The binder in this study covers a helical surface of the bacterial small ribosomal subunit protein bS20. Much of that surface is positively charged, with a run of arginines along one helix and lysines along another. Beside them lie a few leucines and alanines and a pair of glutamates.

The target sequence: MANIKSQIKRNRQNEKRRLRNKAVKSELKTRAKRALEAAEAGDRERAEELLRLAQKRIDMAAAKGILHKNTAARRKARLTRRVRALLG

The starting binder, a 94-residue miniprotein: SEERRMIREMIREARRILRESKRMSVEELKREIEELGRKLEELSRKFGNEDIRQLARVMKFVARKGKDERARKSARRQLRYLVIDLRDIKREVQ

The predicted pose of the binder on its target:
């Protein structure tokens, strides 16, 4: 059984990881929002570029293990559908 | 959870509208989709779910487009996508 000092260290590391993952997930939401806002404004070129960048960030999060690959795939598909619906 | 239950309700509503859309006028369909968008917005506000809020915006946008049979076909397609998207989001909700 791990001693108390080892347990405290693990808890602090787990909390740091949780906060970093939360920050990455927040960045993903911001990037998706920017792509959707450009699409709603009818700015096709900006929306498509922002969509590409958001999908790249989703893939990077999956590569780092922050998102499961299936979750990343579903989020990319969802974002693509929403952007395209707004562009028409 | 209550959020998951309400998402399931929205999925059922979207499927009902889709099933009945063949018997609706285009105007009736657009009103149903706009109302669904409003319910999604309220759900998103209650739980702070940004993904659902964006779906609500898309549905309201779709409800305002077109007045012909192409608009019906597009609206039906967006309802099918909405069902898929809501199921995906539900998977991520606790």
């Amino acid at each position: 059984m791990a001693n108390i000092k080892s347990q405290i260290k693990r808890n602090r590391q787990n909390e740091k990881r949780r906060l970093r993952n939360k920050a990455v997930k927040s960045e993903l939401k911001t990037r998706a929002k920017r792509a959707l806002e450009a699409a709603e404004a009818g700015d096709r070129e900006r929306a498509e570029e922002l969509l590409r960048l958001a999908q790249k960030r989703i893939d990077m999060a999956a590569a780092k293990g922050i998102l499961h690959k299936n979750t990343a795939a579903r989020r990319k598909a969802r974002l693509t559908r929403r952007v395209r619906a707004l562009l028409g | 959870s209550e959020e998951r239950r309400m998402i399931r309700e929205m999925i059922r509503e979207a499927r009902r509208i889709l099933r009945e859309s063949k018997r609706m006028s285009v105007e009736e369909l657009k009103r149903e989709i706009e109302e669904l968008g409003r319910k999604l917005e309220e759900l998103s506000r209650k739980f702070g779910n940004e993904d659902i809020r964006q779906l609500a915006r898309v549905m309201k946008f779709v409800a305002r487009k077109g007045k012909d049979e192409r608009a019906r076909k597009s609206a039906r397609r967006q309802l099918r996508y909405l069902v898929i998207d809501l199921r995906d989001i539900k998977r991520e909700v606790q």

Every structure and every effect on binding described here comes from a computational prediction, with nothing measured in the lab. Each design makes a few substitutions in the best binder so far, the parent sequence, and is compared with it.

At the start, the binder meets the target with its third and fourth helices. From helix 3, D51 and R57 form salt bridges with the target's R78 and E40, while Q54, L55, V58 and F61 lie against the target's L36, R82 and L86. From helix 4, D85, D88 and E92 pair with the target's R81, R74 and R75, respectively.

The first design combines D51->E and F61->Y in helix 3 with D88->I in helix 4, and its predicted affinity is far lower. In the parent, D51 and D88 pair with the target's R78 and R74, and F61 rests on its L86. The variant has no reliable docked position, so its new contacts are unknown. Isoleucine cannot form a salt bridge, and tyrosine brings a hydroxyl to a nonpolar contact, but neither can be singled out. The starting binder remains the parent.

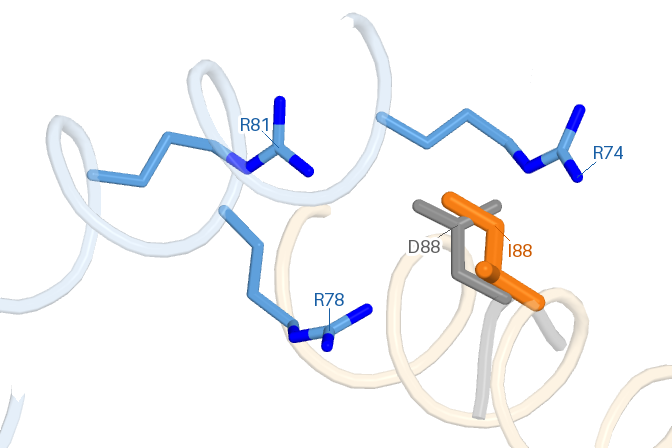
D88->I near R74, R78 and R81, with the variant laid onto the parent's pose; in the close-ups, the old side chain is gray, the new one orange and the target's residues blue. Only one of the repeated predictions is pictured each time, with dashes for its possible hydrogen bonds; the description keeps to bonds found in a majority of the models.

With V58->I, D85->N and I89->N, the binder is predicted to bind much more weakly. V58 sits against the target's R82 and L86, while D85 and I89 both lie on its R78, and D85 also bridges to its R81. No dependable arrangement emerges for the variant. Asparagine keeps roughly the shape of aspartate without the charge, a plausible handicap among arginines, though the other substitutions may contribute.

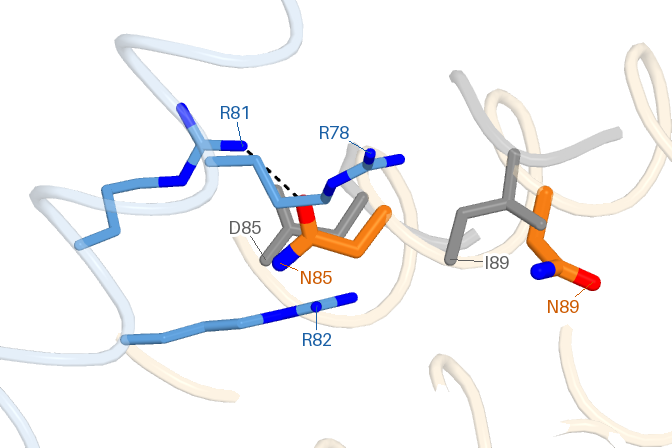
D85->N and I89->N beside the target's R78, R81 and R82.

The pair V58->E and Q78->H is expected to hurt badly, and the complex is too uncertain to read. The binder's Q78, in helix 4, only grazes the target's A85 in the parent. V58 is more involved, and although glutamate might seem a natural partner for the target's R82, it would also put a charge against the hydrophobic L86.

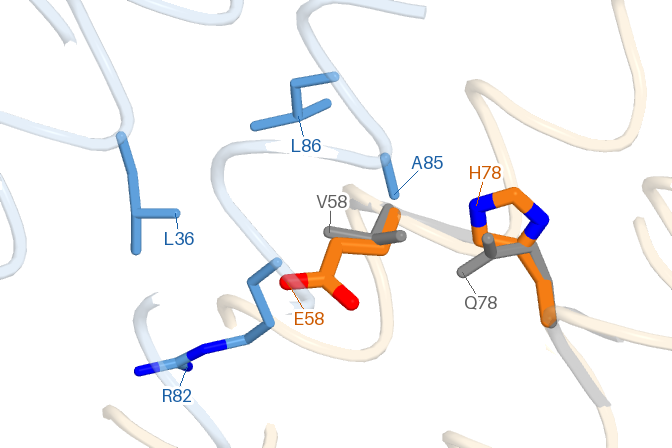
V58->E and Q78->H, overlaid on the parent's pose, with the target's L36, R82, A85 and L86.

Next come V58->A, Y81->W and R91->E, which leave predicted affinity much lower, again without a trustworthy placement. Alanine shrinks the side chain facing the target's R82 and L86, and tryptophan enlarges the ring lying on its R81. Reversing the charge at binder position 91 looks attractive beside the target's R74, but any benefit is invisible in this combination. Larger, smaller and charged replacements for V58 have now all accompanied large predicted losses, which suggests a snug fit without proving one.

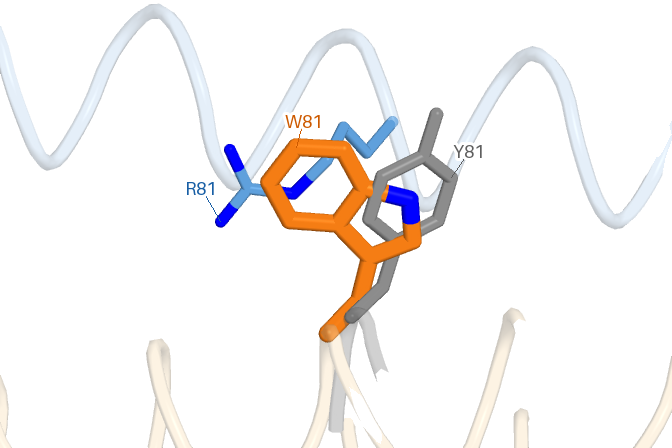
Y81->W next to the target's R81.

A design carrying R53->K, Q54->A and R91->M is predicted to bind far more weakly. R53 sits near the target's similarly charged K33, whereas K53 finds no lasting partner. Position 54 gives up the target's L36 and touches R82 instead, and M91 only brushes R74. Elsewhere, the binder's D51 and E92 gain salt bridges to R82 and R78, but its R57 loses the one to E40. Losing hold of the target's L36 and E40 may outweigh the gains among the arginines.

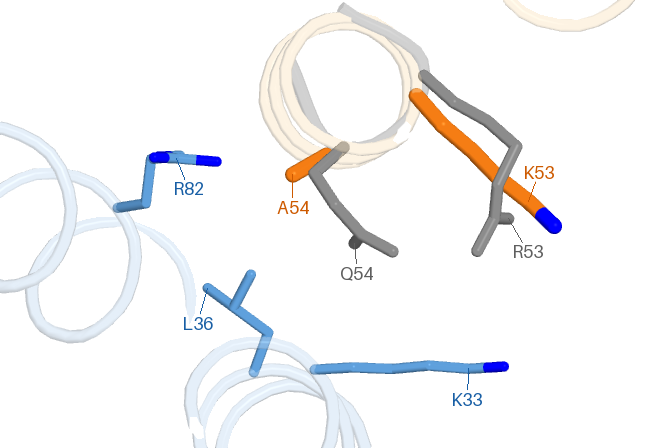
Q54->A and R53->K with the target's K33, L36 and R82.

Predicted affinity is also far lower with K67->D and D88->E. K67 lies in a binder loop with no steady hold on the target, and glutamate preserves the charge that D88 offers the target's R74. The variant cannot be placed with confidence, and the parent's contacts do not explain so large a loss.

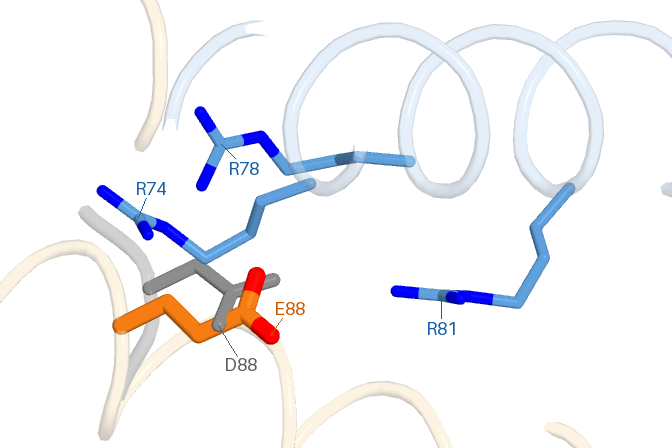
D88->E near the target's R74, R78 and R81.

Putting tyrosine at two sites, F61->Y and D88->Y, is expected to hurt greatly and yields no convincing complex. Position 88 trades its salt bridge to the target's R74 for a bulky neutral ring, while position 61 gains a hydroxyl near the target's L86. The first design also coupled F61->Y with a loss of charge at 88, so the two effects remain entangled.

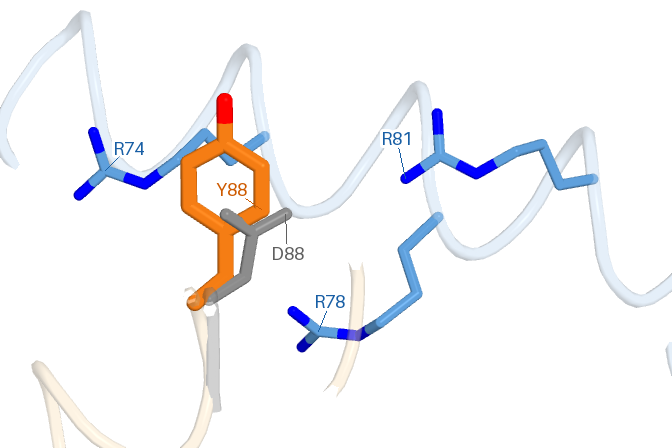
D88->Y, superposed on the parent's pose, with the target's R74, R78 and R81.

With R57->H and R91->Q, predicted affinity is lower. H57 still reaches the target's E40, but through a hydrogen bond in place of a salt bridge. Q91 removes a positive charge near the target's R74 and keeps only a glancing contact with it, and the binder's D88 loses its bridge to that arginine. The weakened charge pairing may cost more than the relief of repulsion returns.

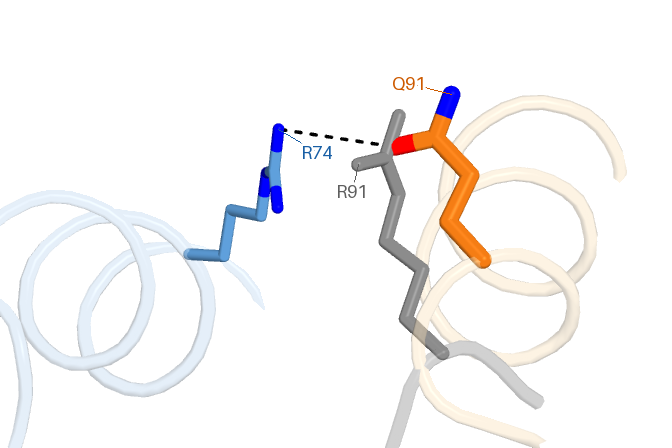
R91->Q beside the target's R74.

The substitutions F61->R and I89->T are together expected to hurt. R61 still lies on the target's L86 and adds a hydrogen bond to its backbone, but the smaller T89 no longer holds the target's R78. The binder's D51 picks up a salt bridge to R82. The new polar contacts may be poor compensation for the hydrophobic side chains given up. The parent is still the starting binder.

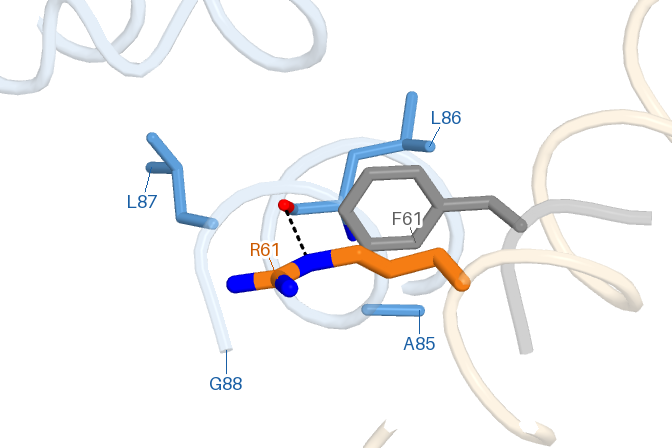
F61->R near the target's A85, L86, L87 and G88.

Three shorter side chains, Q54->N, L55->A and Y81->N, give a design that is predicted to bind more tightly. N54 keeps the contact with the target's L36 and adds R82, which A55 now only skims, and the binder's N81 stays on the target's R81. Around them, the binder's D51 and E92 gain bridges to R82 and R78, and its Q78 settles onto A85. Its D88 loses the bridge to R74, and its R53 no longer crowds K33. Less bulk may let the helices seat better, although the credit belongs to the set. All three substitutions pass into the new parent.

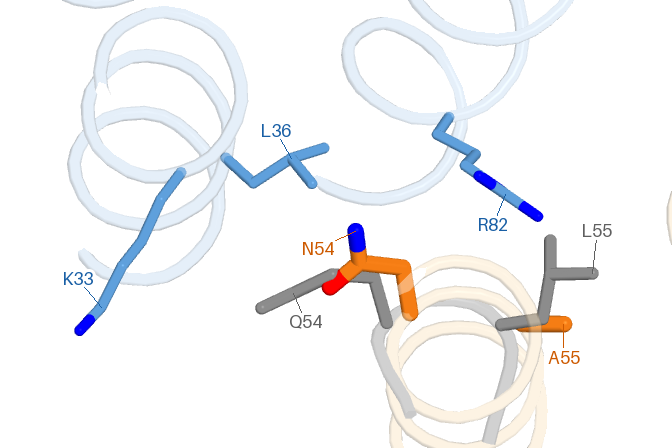
Q54->N and L55->A with the target's K33, L36 and R82.

On that background, D51->E and I84->R make predicted affinity higher. E51 does what D51 did, bridging the target's R78 and R82 and making a backbone hydrogen bond with R82. In helix 4, R84 lies against the target's R81, which isoleucine hardly reached. Despite their like charges, arginines can pack together through their long chains and flat ends, and that may help here. The binder's R57 also gains contact with L36, while its D85 loses a bridge to R82. Both substitutions are kept.

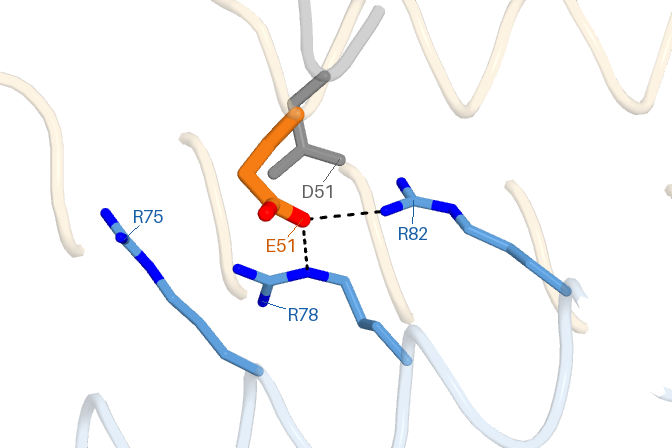
D51->E among the target's R75, R78 and R82.

The design with E50->K and D85->G is predicted to bind much more weakly and has no credible docked position. E50, in helix 3, touches the target's K29, so lysine would set positive against positive. Glycine removes the side chain that lies on the target's R78 and pairs with its R81, and it also tends to destabilize helices. Either could account for the loss.

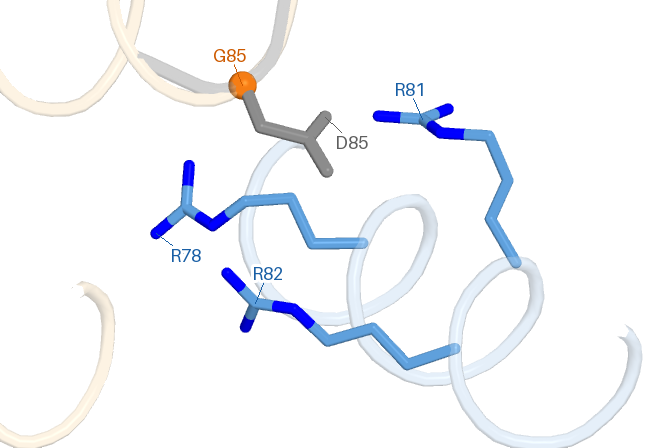
D85->G, placed on the parent's pose, with the target's R78, R81 and R82.

Changing E50->S together with D88->E is expected to help. S50 keeps the contact with the target's K29. D88 in this parent merely touches the target's R74, whereas the longer E88 also forms a salt bridge with R78, a plausible source of the gain. The binder's D85 regains its bridge to R82, and its E92 loses the one to R75. D88->E fared poorly alongside K67->D in the starting binder, so its value may depend on the surrounding sequence. This design becomes the parent.

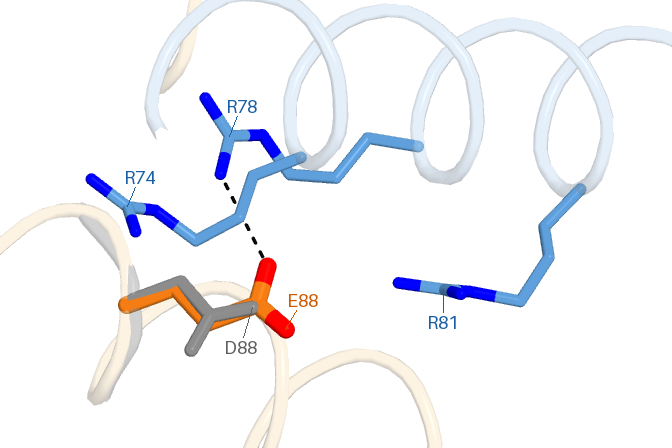
D88->E with the target's R74, R78 and R81.

Predicted affinity is lower after R57->K and E88->Q. K57 preserves the salt bridge to the target's E40 but shifts from L36 to L86. Q88 stays on the target's R74 and reaches R78 with only a hydrogen bond. The binder's E92 recovers its bridge to R75, but its E51, F61 and R84 lose packing against R75, E40 and R81, respectively. These conservative changes seem to loosen the fit, and neither is retained.

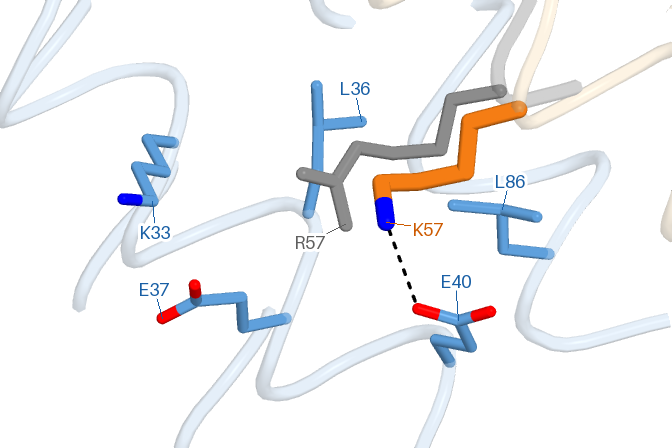
R57->K with the target's K33, L36, E37, E40 and L86.

The helix 4 combination Q78->L, D85->G and E92->N is expected to hurt severely, with no reliable complex to inspect. In the parent, the binder's Q78 rests on the target's A85, D85 bridges R81 and R82, and E92 bridges R74 and R78. Removing both acids probably leaves this positive surface short of partners, and it obscures whatever leucine does.

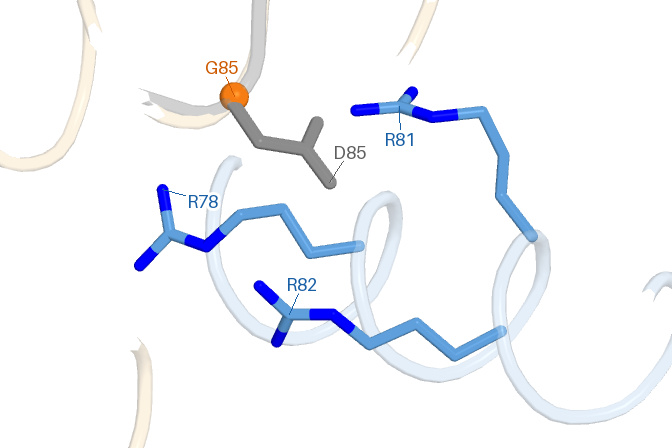
D85->G, overlaid on the parent's pose, beside the target's R78, R81 and R82.

With F61->H and R84->S, the binder is predicted to bind more weakly. F61 spans the target's E40 and L86, while H61 keeps only L86 and hydrogen bonds to its backbone, much as arginine did. S84 loses contact with the target's R81, shedding the packing along with the like charge. Reduced packing at either site could explain the result, and the parent stands.

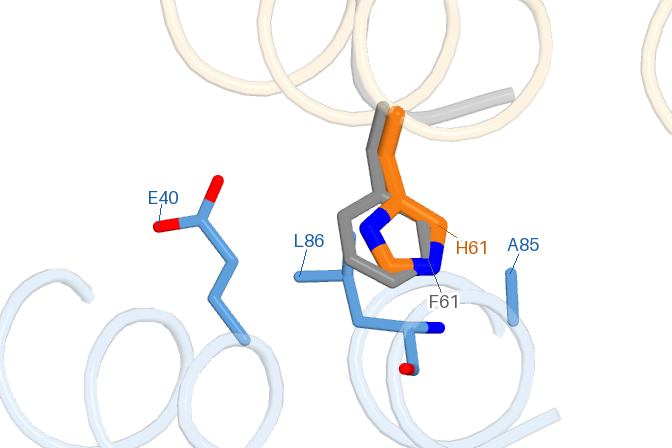
F61->H near the target's E40, A85 and L86.

The best design overall therefore carries E50->S, D51->E, Q54->N, L55->A, Y81->N, I84->R and D88->E, and its predicted affinity is far higher than that of the starting binder.

Its sequence: SEERRMIREMIREARRILRESKRMSVEELKREIEELGRKLEELSRKFGNSEIRNAARVMKFVARKGKDERARKSARRQLRNLVRDLREIKREVQ

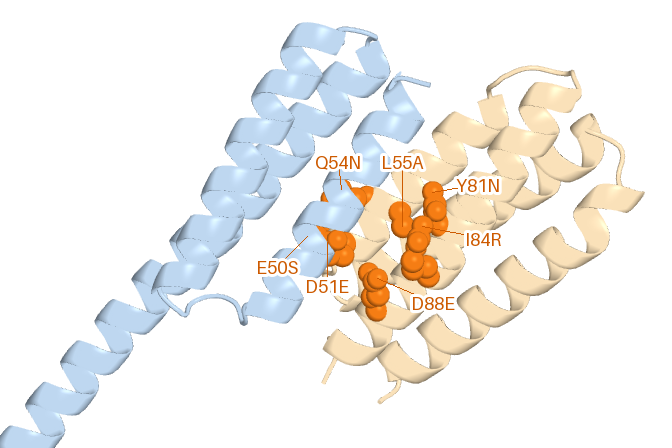
The whole final complex, with the target in pale blue, the binder in pale orange and the side chains that differ from the start as orange spheres.

The predictions favor a binder that meets this target's arginines with acids. E51, D85, E88 and E92 together pair with the target's R74, R78, R81 and R82, and every design that neutralizes position 85, 88 or 92 is predicted to bind more weakly. At the neighboring patch, they favor arginine at binder position 57 for the target's E40 and L36, with hydrophobic V58 and F61 covering its L86. Compact side chains suit binder positions 54, 55 and 81 as a group, with asparagine at 54 preserving the contact with the target's L36.

Because substitutions always come in combination, these preferences are inferences. On that evidence, the changes to avoid are glycine at binder position 85, replacements for V58, and more polar residues at 61 or 89. Like charges need not be removed on sight: the binder's R84 and R91 sit near the target's R81 and R74 in the best design, and no design that replaces either arginine has a higher predicted affinity than its parent.